A binder for this site on the rhodanese-like domain-containing protein from Henriciella faced a mixed chemical surface. Prolines and aliphatic side chains lay among charged groups, so nonpolar surface had to be covered without depriving its polar neighbors of water or hydrogen-bond partners.

The target sequence was: MPVTKGDLMVRKAGGLLIDVRTPDEWRQTGVPVTAHTVSAEDPQFVQKVGELTGGDKSRRIALICRSDNRSAEARDTLMAAGFTNVTSINGGVTGPNGWIDADLPVRPYSN

The starting minibinder, 91 residues long, was: DPRVDRLVALFRREFPDFRVTPFESAATPRHVVVVLETPDGEGFFVVVRKADIPADDAELLRRIERIKARIRELRASGKILGFEALFLNGN

Co-folded model of the target and the binder:
């Protein structure tokens, strides 16, 4: 999914955007302004995503990482756990045609 | 940026009980985010494209009032998931 579709999904269609990078990466670049932060390295990753959805495993979810790979792996992890509507964002936050490259806004990461 | 300074000053006046800070990133230079923190630690991120900041204070205040109404609605809902992103000029 392109970053612009991921942005519109959240803003217009009630979807959930999750930045799966590390806290150090969130601090360095900021976070996509509409994204929740749940690291794919967190042992409670699946549980925390479940909490964000209120237990609704059909909730539309887009995952974003730095450029690729980690968000695709995180998608596969969530699908194995029964989430049925999970997509990976192409280009990530800092990759070619990514969030920043598309001039989409970031917010600070604090706490 | 005088436009950002004016924007932040009006938000501080309209949200006297909140901590109001501007956030700008060199990576996304066309945007400013007005960070609003409640006394209870809730965070609201008001996204603004710098080019879209109204020159007219009356118009800017109308948009800030819409943000204030939305924050009131969200806080009453009990459904804030750690933060909320809001857009000064609409989604």

Every structure and binding outcome described here was predicted computationally, and none was measured.

At the start, the binder's strands laid F23, V35, F45 and V47 against target loop P105–P108, and F83, A85 and F87 against target residues V33–H36. A binder loop reached target I100 and D103, while the binder's tail met target R11 and K12. Each design was compared with the parent sequence, the best found up to that point.

The first design, A27L/F83H, ranked better and became the parent sequence. In the binder loop, alanine had touched only target I100, whereas leucine reached T29 as well. On the fourth strand, histidine kept none of phenylalanine's steady contacts with target T34, A35, H36 and R107. The wider nonpolar coverage by leucine was a plausible source of the gain, although the two substitutions were not tested apart.

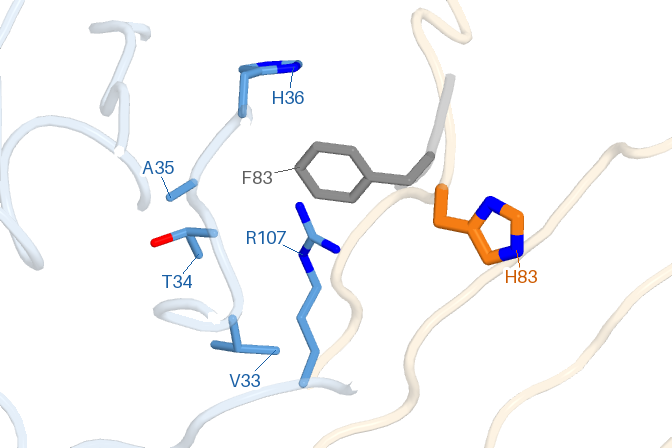
F83H beside target V33–H36 and R107, with the old side chain in gray, the new one in orange and target residues in blue. Dashes in these pictures mark polar contacts in a single prediction; the text counts only contacts that most of the models share.

S25D/L27G ranked far worse. Aspartate settled against target V106, which serine had only grazed, but glycine lost target T29 and nearly all contact with I100. New packing by binder T28 and R30 did not compensate. Removing leucine, loosening the loop and placing a charge beside valine could each have been costly.

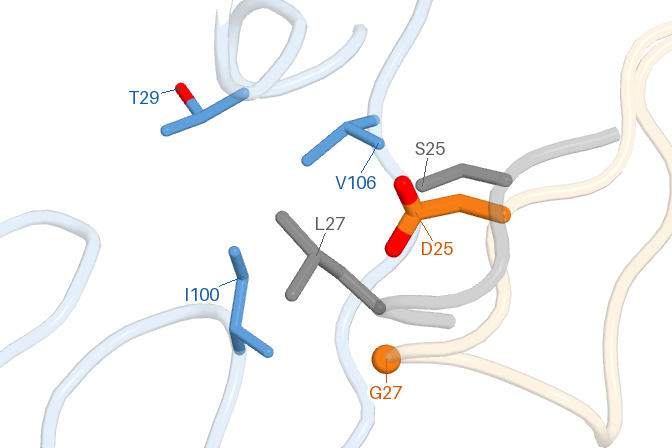
L27G and S25D near target T29, I100 and V106.

With F45Y/N91D, the design ranked worse. Tyrosine on the third strand lay against target R107 and P108, as phenylalanine had. At the binder's terminus, aspartate made a backbone hydrogen bond to target R11 but gave up asparagine's packing there and its bond to K12. The penalty may have come from the altered tail or from having to accommodate tyrosine's hydroxyl.

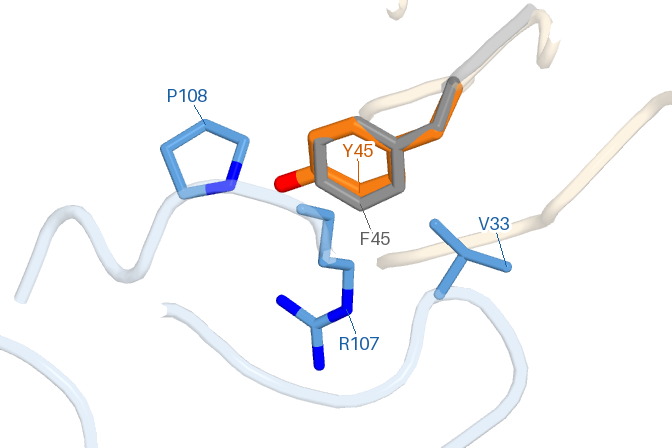
F45Y with target V33, R107 and P108.

The related pair F45Y/F87L ranked far worse. Tyrosine again kept its contacts, but leucine on the fourth strand touched only target R11, where F87 had also covered V33 and T34. The tail's hydrogen bonds to target R11 and K12 disappeared. Since both designs shared F45Y, F87L appeared more damaging than N91D, perhaps because the broad ring helped position the tail.

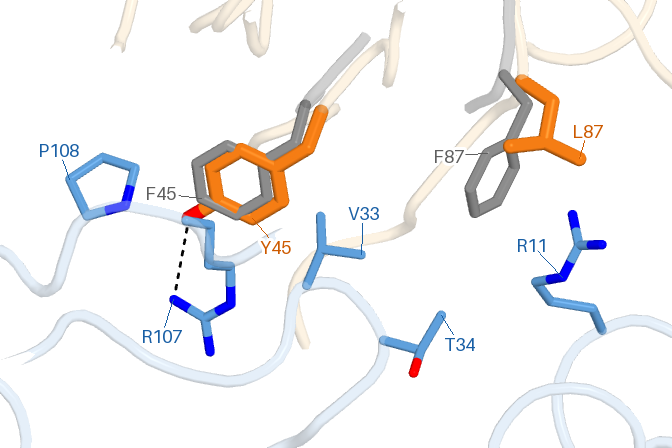
F45Y and F87L among target R11, V33, T34, R107 and P108.

L27D/A85N also ranked far worse than the parent sequence. Aspartate lost target T29 and left a carboxylate against nonpolar I100. Asparagine hydrogen-bonded to the backbone of target V33, yet neither it nor binder F87 retained target T34, and the tail lost bonds to target R11. One new hydrogen bond apparently could not repay these disturbances.

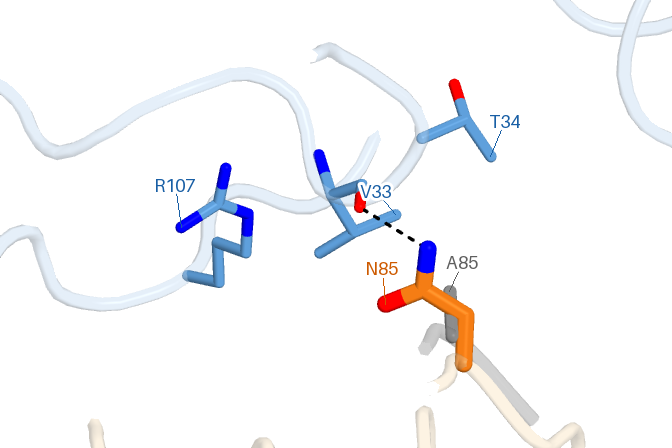
A85N beside target V33, T34 and R107.

The design carrying T28A/F45L ranked far worse. Binder loop position 28 only skimmed the target with either side chain. Leucine at 45 kept target R107 but lost P108, and binder A85 came away from target V33 and T34. Aromatic faces pack well against proline, which made the missing ring the likelier cause.

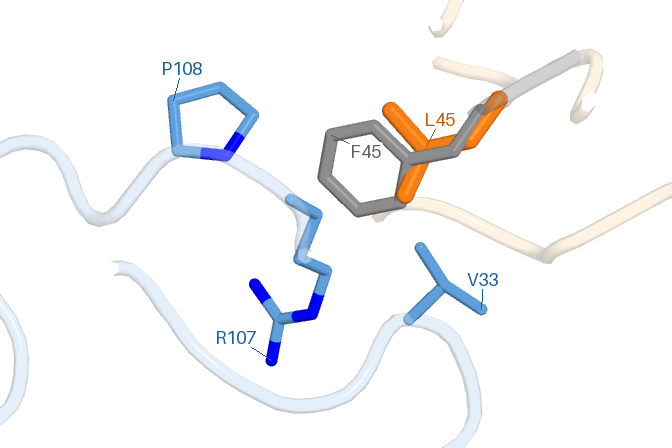
F45L near target V33, R107 and P108.

Introducing S25Y/R49H gave a design that ranked far worse. Tyrosine spread over target T29, I100 and V106, well beyond the reach of serine, while binder L27 lost T29. Histidine on the third strand gave up arginine's marginal contact with target D103. The tyrosine may have competed with L27 for surface, and the loss of positive charge near the target's aspartate may also have mattered.

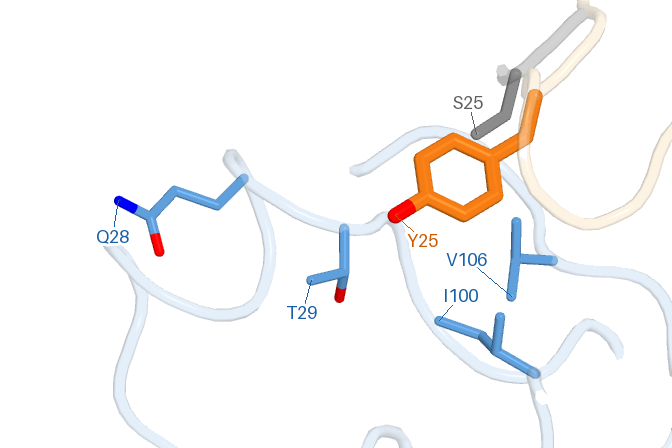
S25Y with target Q28, T29, I100 and V106.

R49Y/A85P ranked worse. Tyrosine, like arginine, hardly reached target D103, and proline preserved alanine's contacts with target V33 and T34. Nearby, however, binder F87 lost target T34 and G90 lost its bond to target R11. Proline restricts the backbone and lacks an amide hydrogen, so it may have distorted the fourth strand.

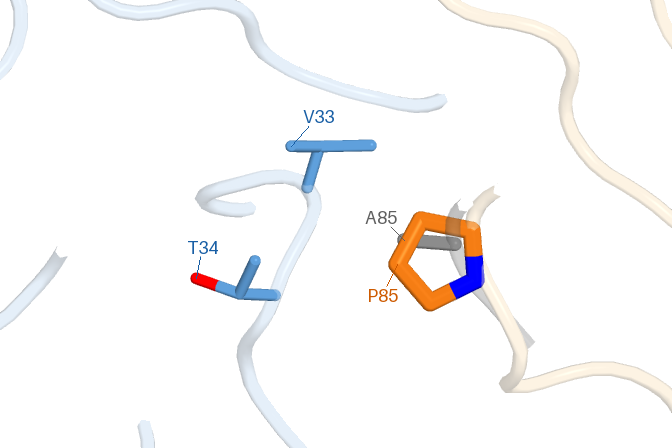
A85P beside target V33 and T34.

V47A/L81R ranked better, and both substitutions were carried forward. Alanine on the third strand kept target P105 while releasing V33, and arginine in the loop made no stable contact where leucine had met target H36. Meanwhile, binder H31 gained hydrogen bonds to the backbone and side chain of target D103 and packed against L104. A smaller residue at 47 may have let the sheet settle closer to that loop, although its effect was not isolated.

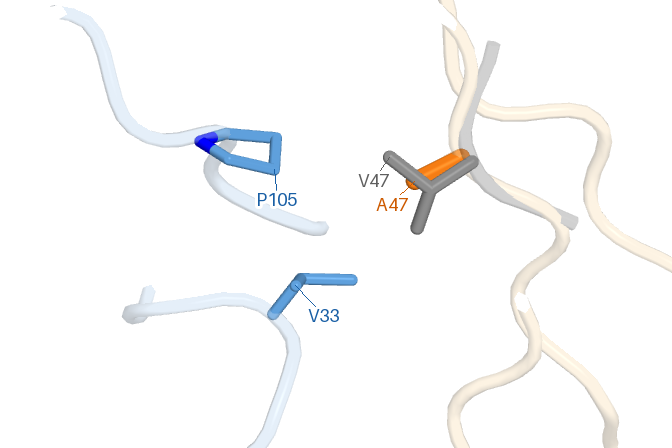
V47A with target V33 and P105.

Against this new parent sequence, F45L/A85K ranked far worse. Leucine again lost target P108. Lysine lost alanine's contact with target T34 and brought a positive charge close to R107, while binder A47 separated from target P105. Poorer packing and charge repulsion probably acted together.

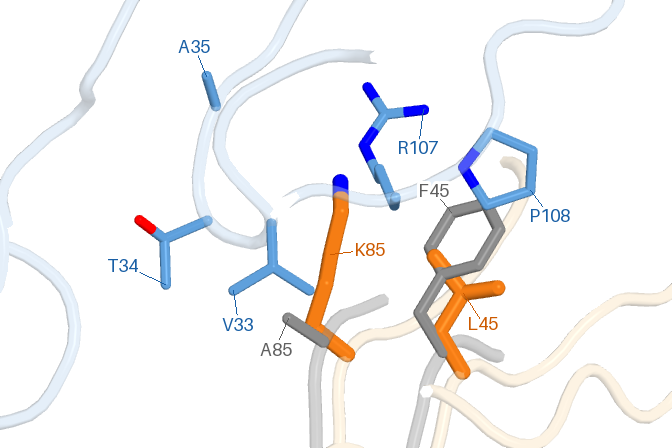
A85K and F45L near target V33–A35, R107 and P108.

The pair E42L/G43L ranked better and entered the parent sequence. Neither third-strand position held a contact with the target before or after, so direct packing did not explain the result. Elsewhere, binder R81 bonded to the backbone of target E51, and binder H83 bonded to the backbone of target A35 and packed against H36. Leucine suits a strand better than glycine does, and a steadier sheet may have positioned these residues.

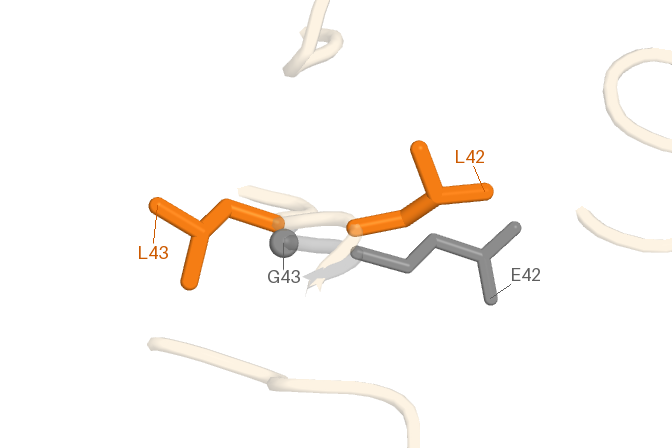
G43L and E42L, with no target residue close enough to be drawn.

H31K/R81Y ranked worse than this parent sequence. Lysine on the second strand kept the bond to the backbone of target D103, but lost histidine's bond to the side chain and its packing on L104. Tyrosine retained target L52 and exchanged arginine's bond to E51 for contact with H36. Each substitution thus removed a hydrogen bond, a possible reason for the decline.

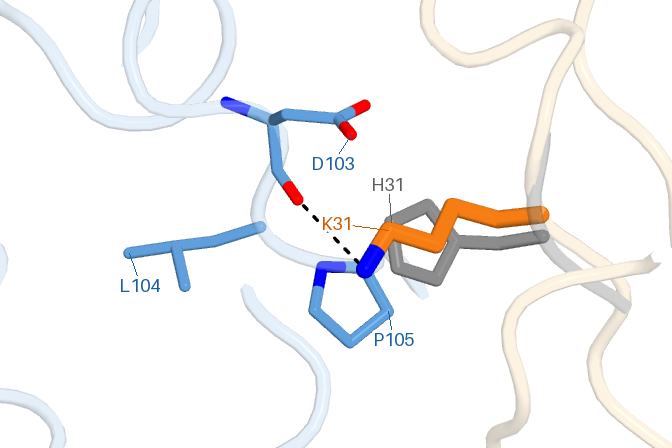
H31K beside target D103, L104 and P105.

With F23Q/H31L, the design ranked far worse. On the first strand, F23 had spanned target V106, R107 and P108; glutamine reached only P108, which binder V35 no longer touched. Leucine at 31 preserved histidine's packing but neither hydrogen bond to target D103. Nonpolar coverage and polar pairing both seemed to suffer along the same target loop.

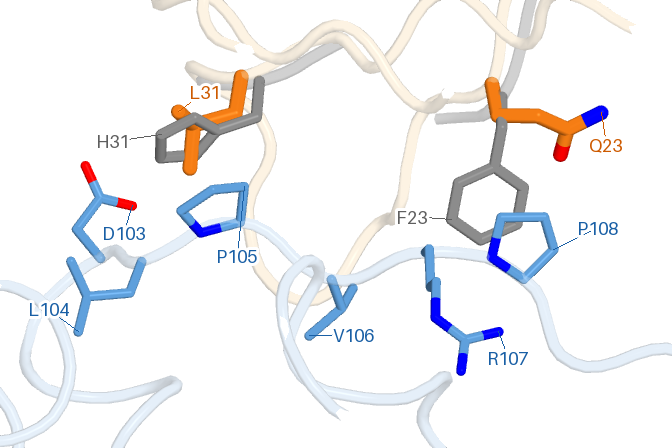
H31L and F23Q along target D103–P108.

F23W/F45L likewise ranked far worse. Tryptophan covered the same target residues as F23, while leucine once more missed target P108. Binder V35 also lost that proline, and R81 and H83 lost their bonds to the target backbone. A larger ring at 23 therefore failed to rescue F45L, though its own effect remained unknown.

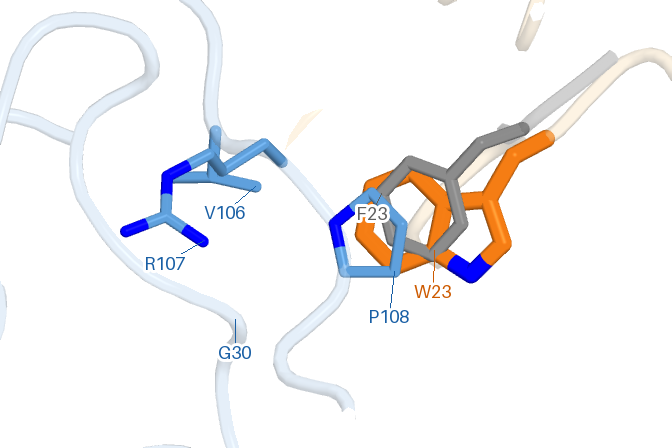
F23W with target G30, V106, R107 and P108.

The F23V/A47D design ranked far worse. Valine held target P108 but fell short of V106 and R107. Aspartate remained against target P105, as alanine had, and binder H31 lost its packing on target D103. The likely costs were reduced coverage and the removal of water from a carboxylate pressed against proline.

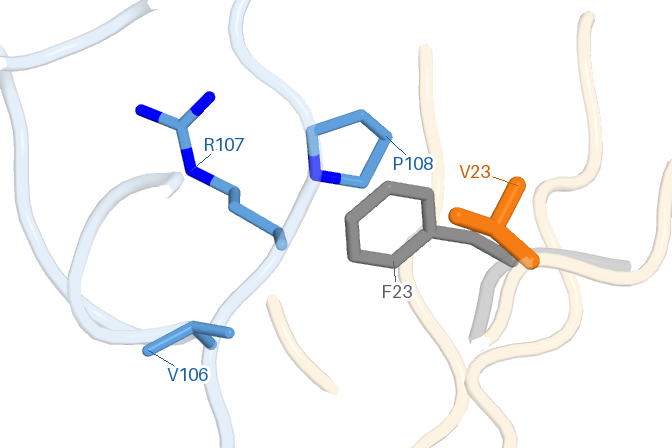
F23V beside target V106, R107 and P108.

F45M/N91E ranked far worse as well. Methionine still touched target R107 and P108. Glutamate formed a salt bridge with target K12 and a backbone bond to R11, replacing asparagine's packing and hydrogen bonds. These contacts did not readily explain so large a decline, although a flexible methionine may have been a poor replacement for a flat ring.

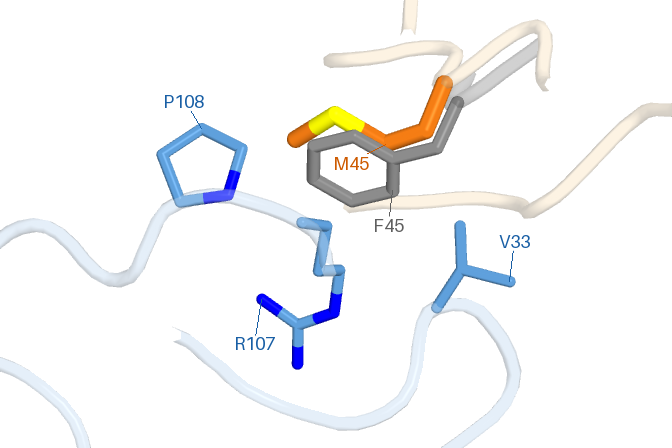
F45M near target V33, R107 and P108.

The binder substitutions V33Y/R49Y ranked far worse. In the parent sequence, binder V33 on the second strand had only brushed target V33 and V106, and R49 had formed a salt bridge with target D103. The variant could not be placed reliably on the target, so its contacts were unknown. Crowding and loss of the charge pair were possible causes.

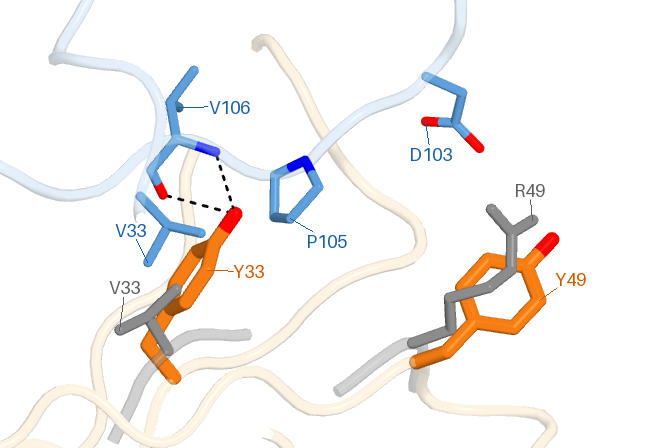
Binder V33Y and R49Y with target V33, D103, P105 and V106.

R49K/R81H ranked about the same, and the parent sequence was retained. Lysine lost the salt bridge and scarcely touched target D103. Histidine stayed against target L52 and bonded to its backbone instead of that of E51. This suggested that neither arginine was indispensable, though opposing effects could have cancelled.

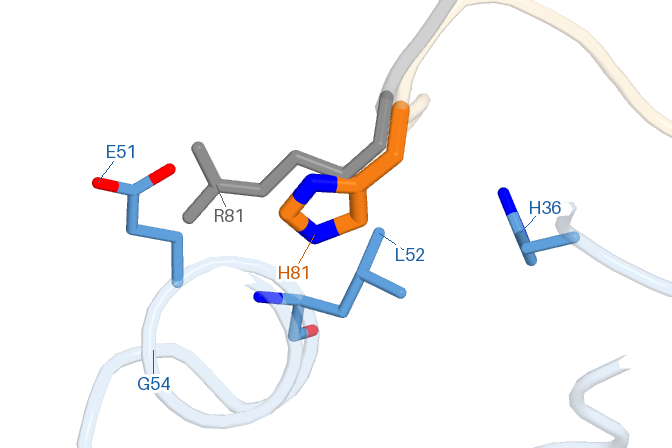
R81H among target H36, E51, L52 and G54.

The best design overall carried A27L/E42L/G43L/V47A/L81R/F83H. It ranked far better than the starting minibinder, and its interface was predicted with confidence.

Its sequence was: DPRVDRLVALFRREFPDFRVTPFESALTPRHVVVVLETPDGLLFFVAVRKADIPADDAELLRRIERIKARIRELRASGKIRGHEALFLNGN

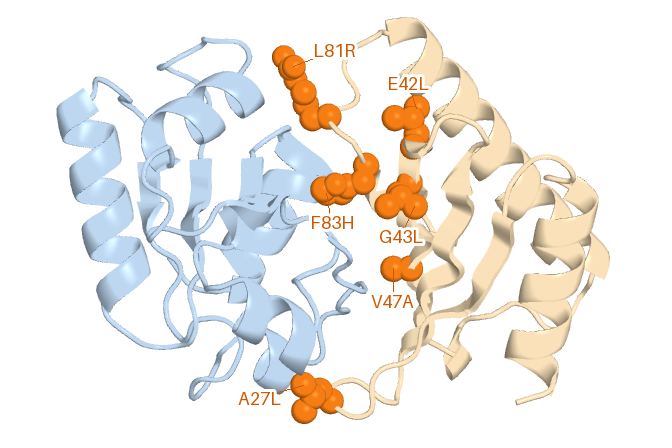
The whole final complex, with the target in pale blue, the binder in pale orange and side chains that differ from the start as orange spheres.

Because substitutions came in pairs, the preferences of single positions remained inferences. The predictions favored phenylalanines at binder positions 23 and 45, together with V35, over target V106–P108, and another at 87 over target R11, V33 and T34. They favored leucine at 27 against target T29 and I100, and small alanines at 47 and 85. Leucines at 42 and 43 appeared to help indirectly.

Around this nonpolar center, the favored polar contacts joined binder H31 and the positive residues at 30 and 49 to target D103, binder R81 and H83 to the target backbone, and binder G90 and N91 to target R11 and K12. The predictions disfavored designs that replaced those three phenylalanines or H31, put aspartate against target I100 or P105, placed lysine beside target R107, or introduced tyrosine at binder positions 25, 33 or 49.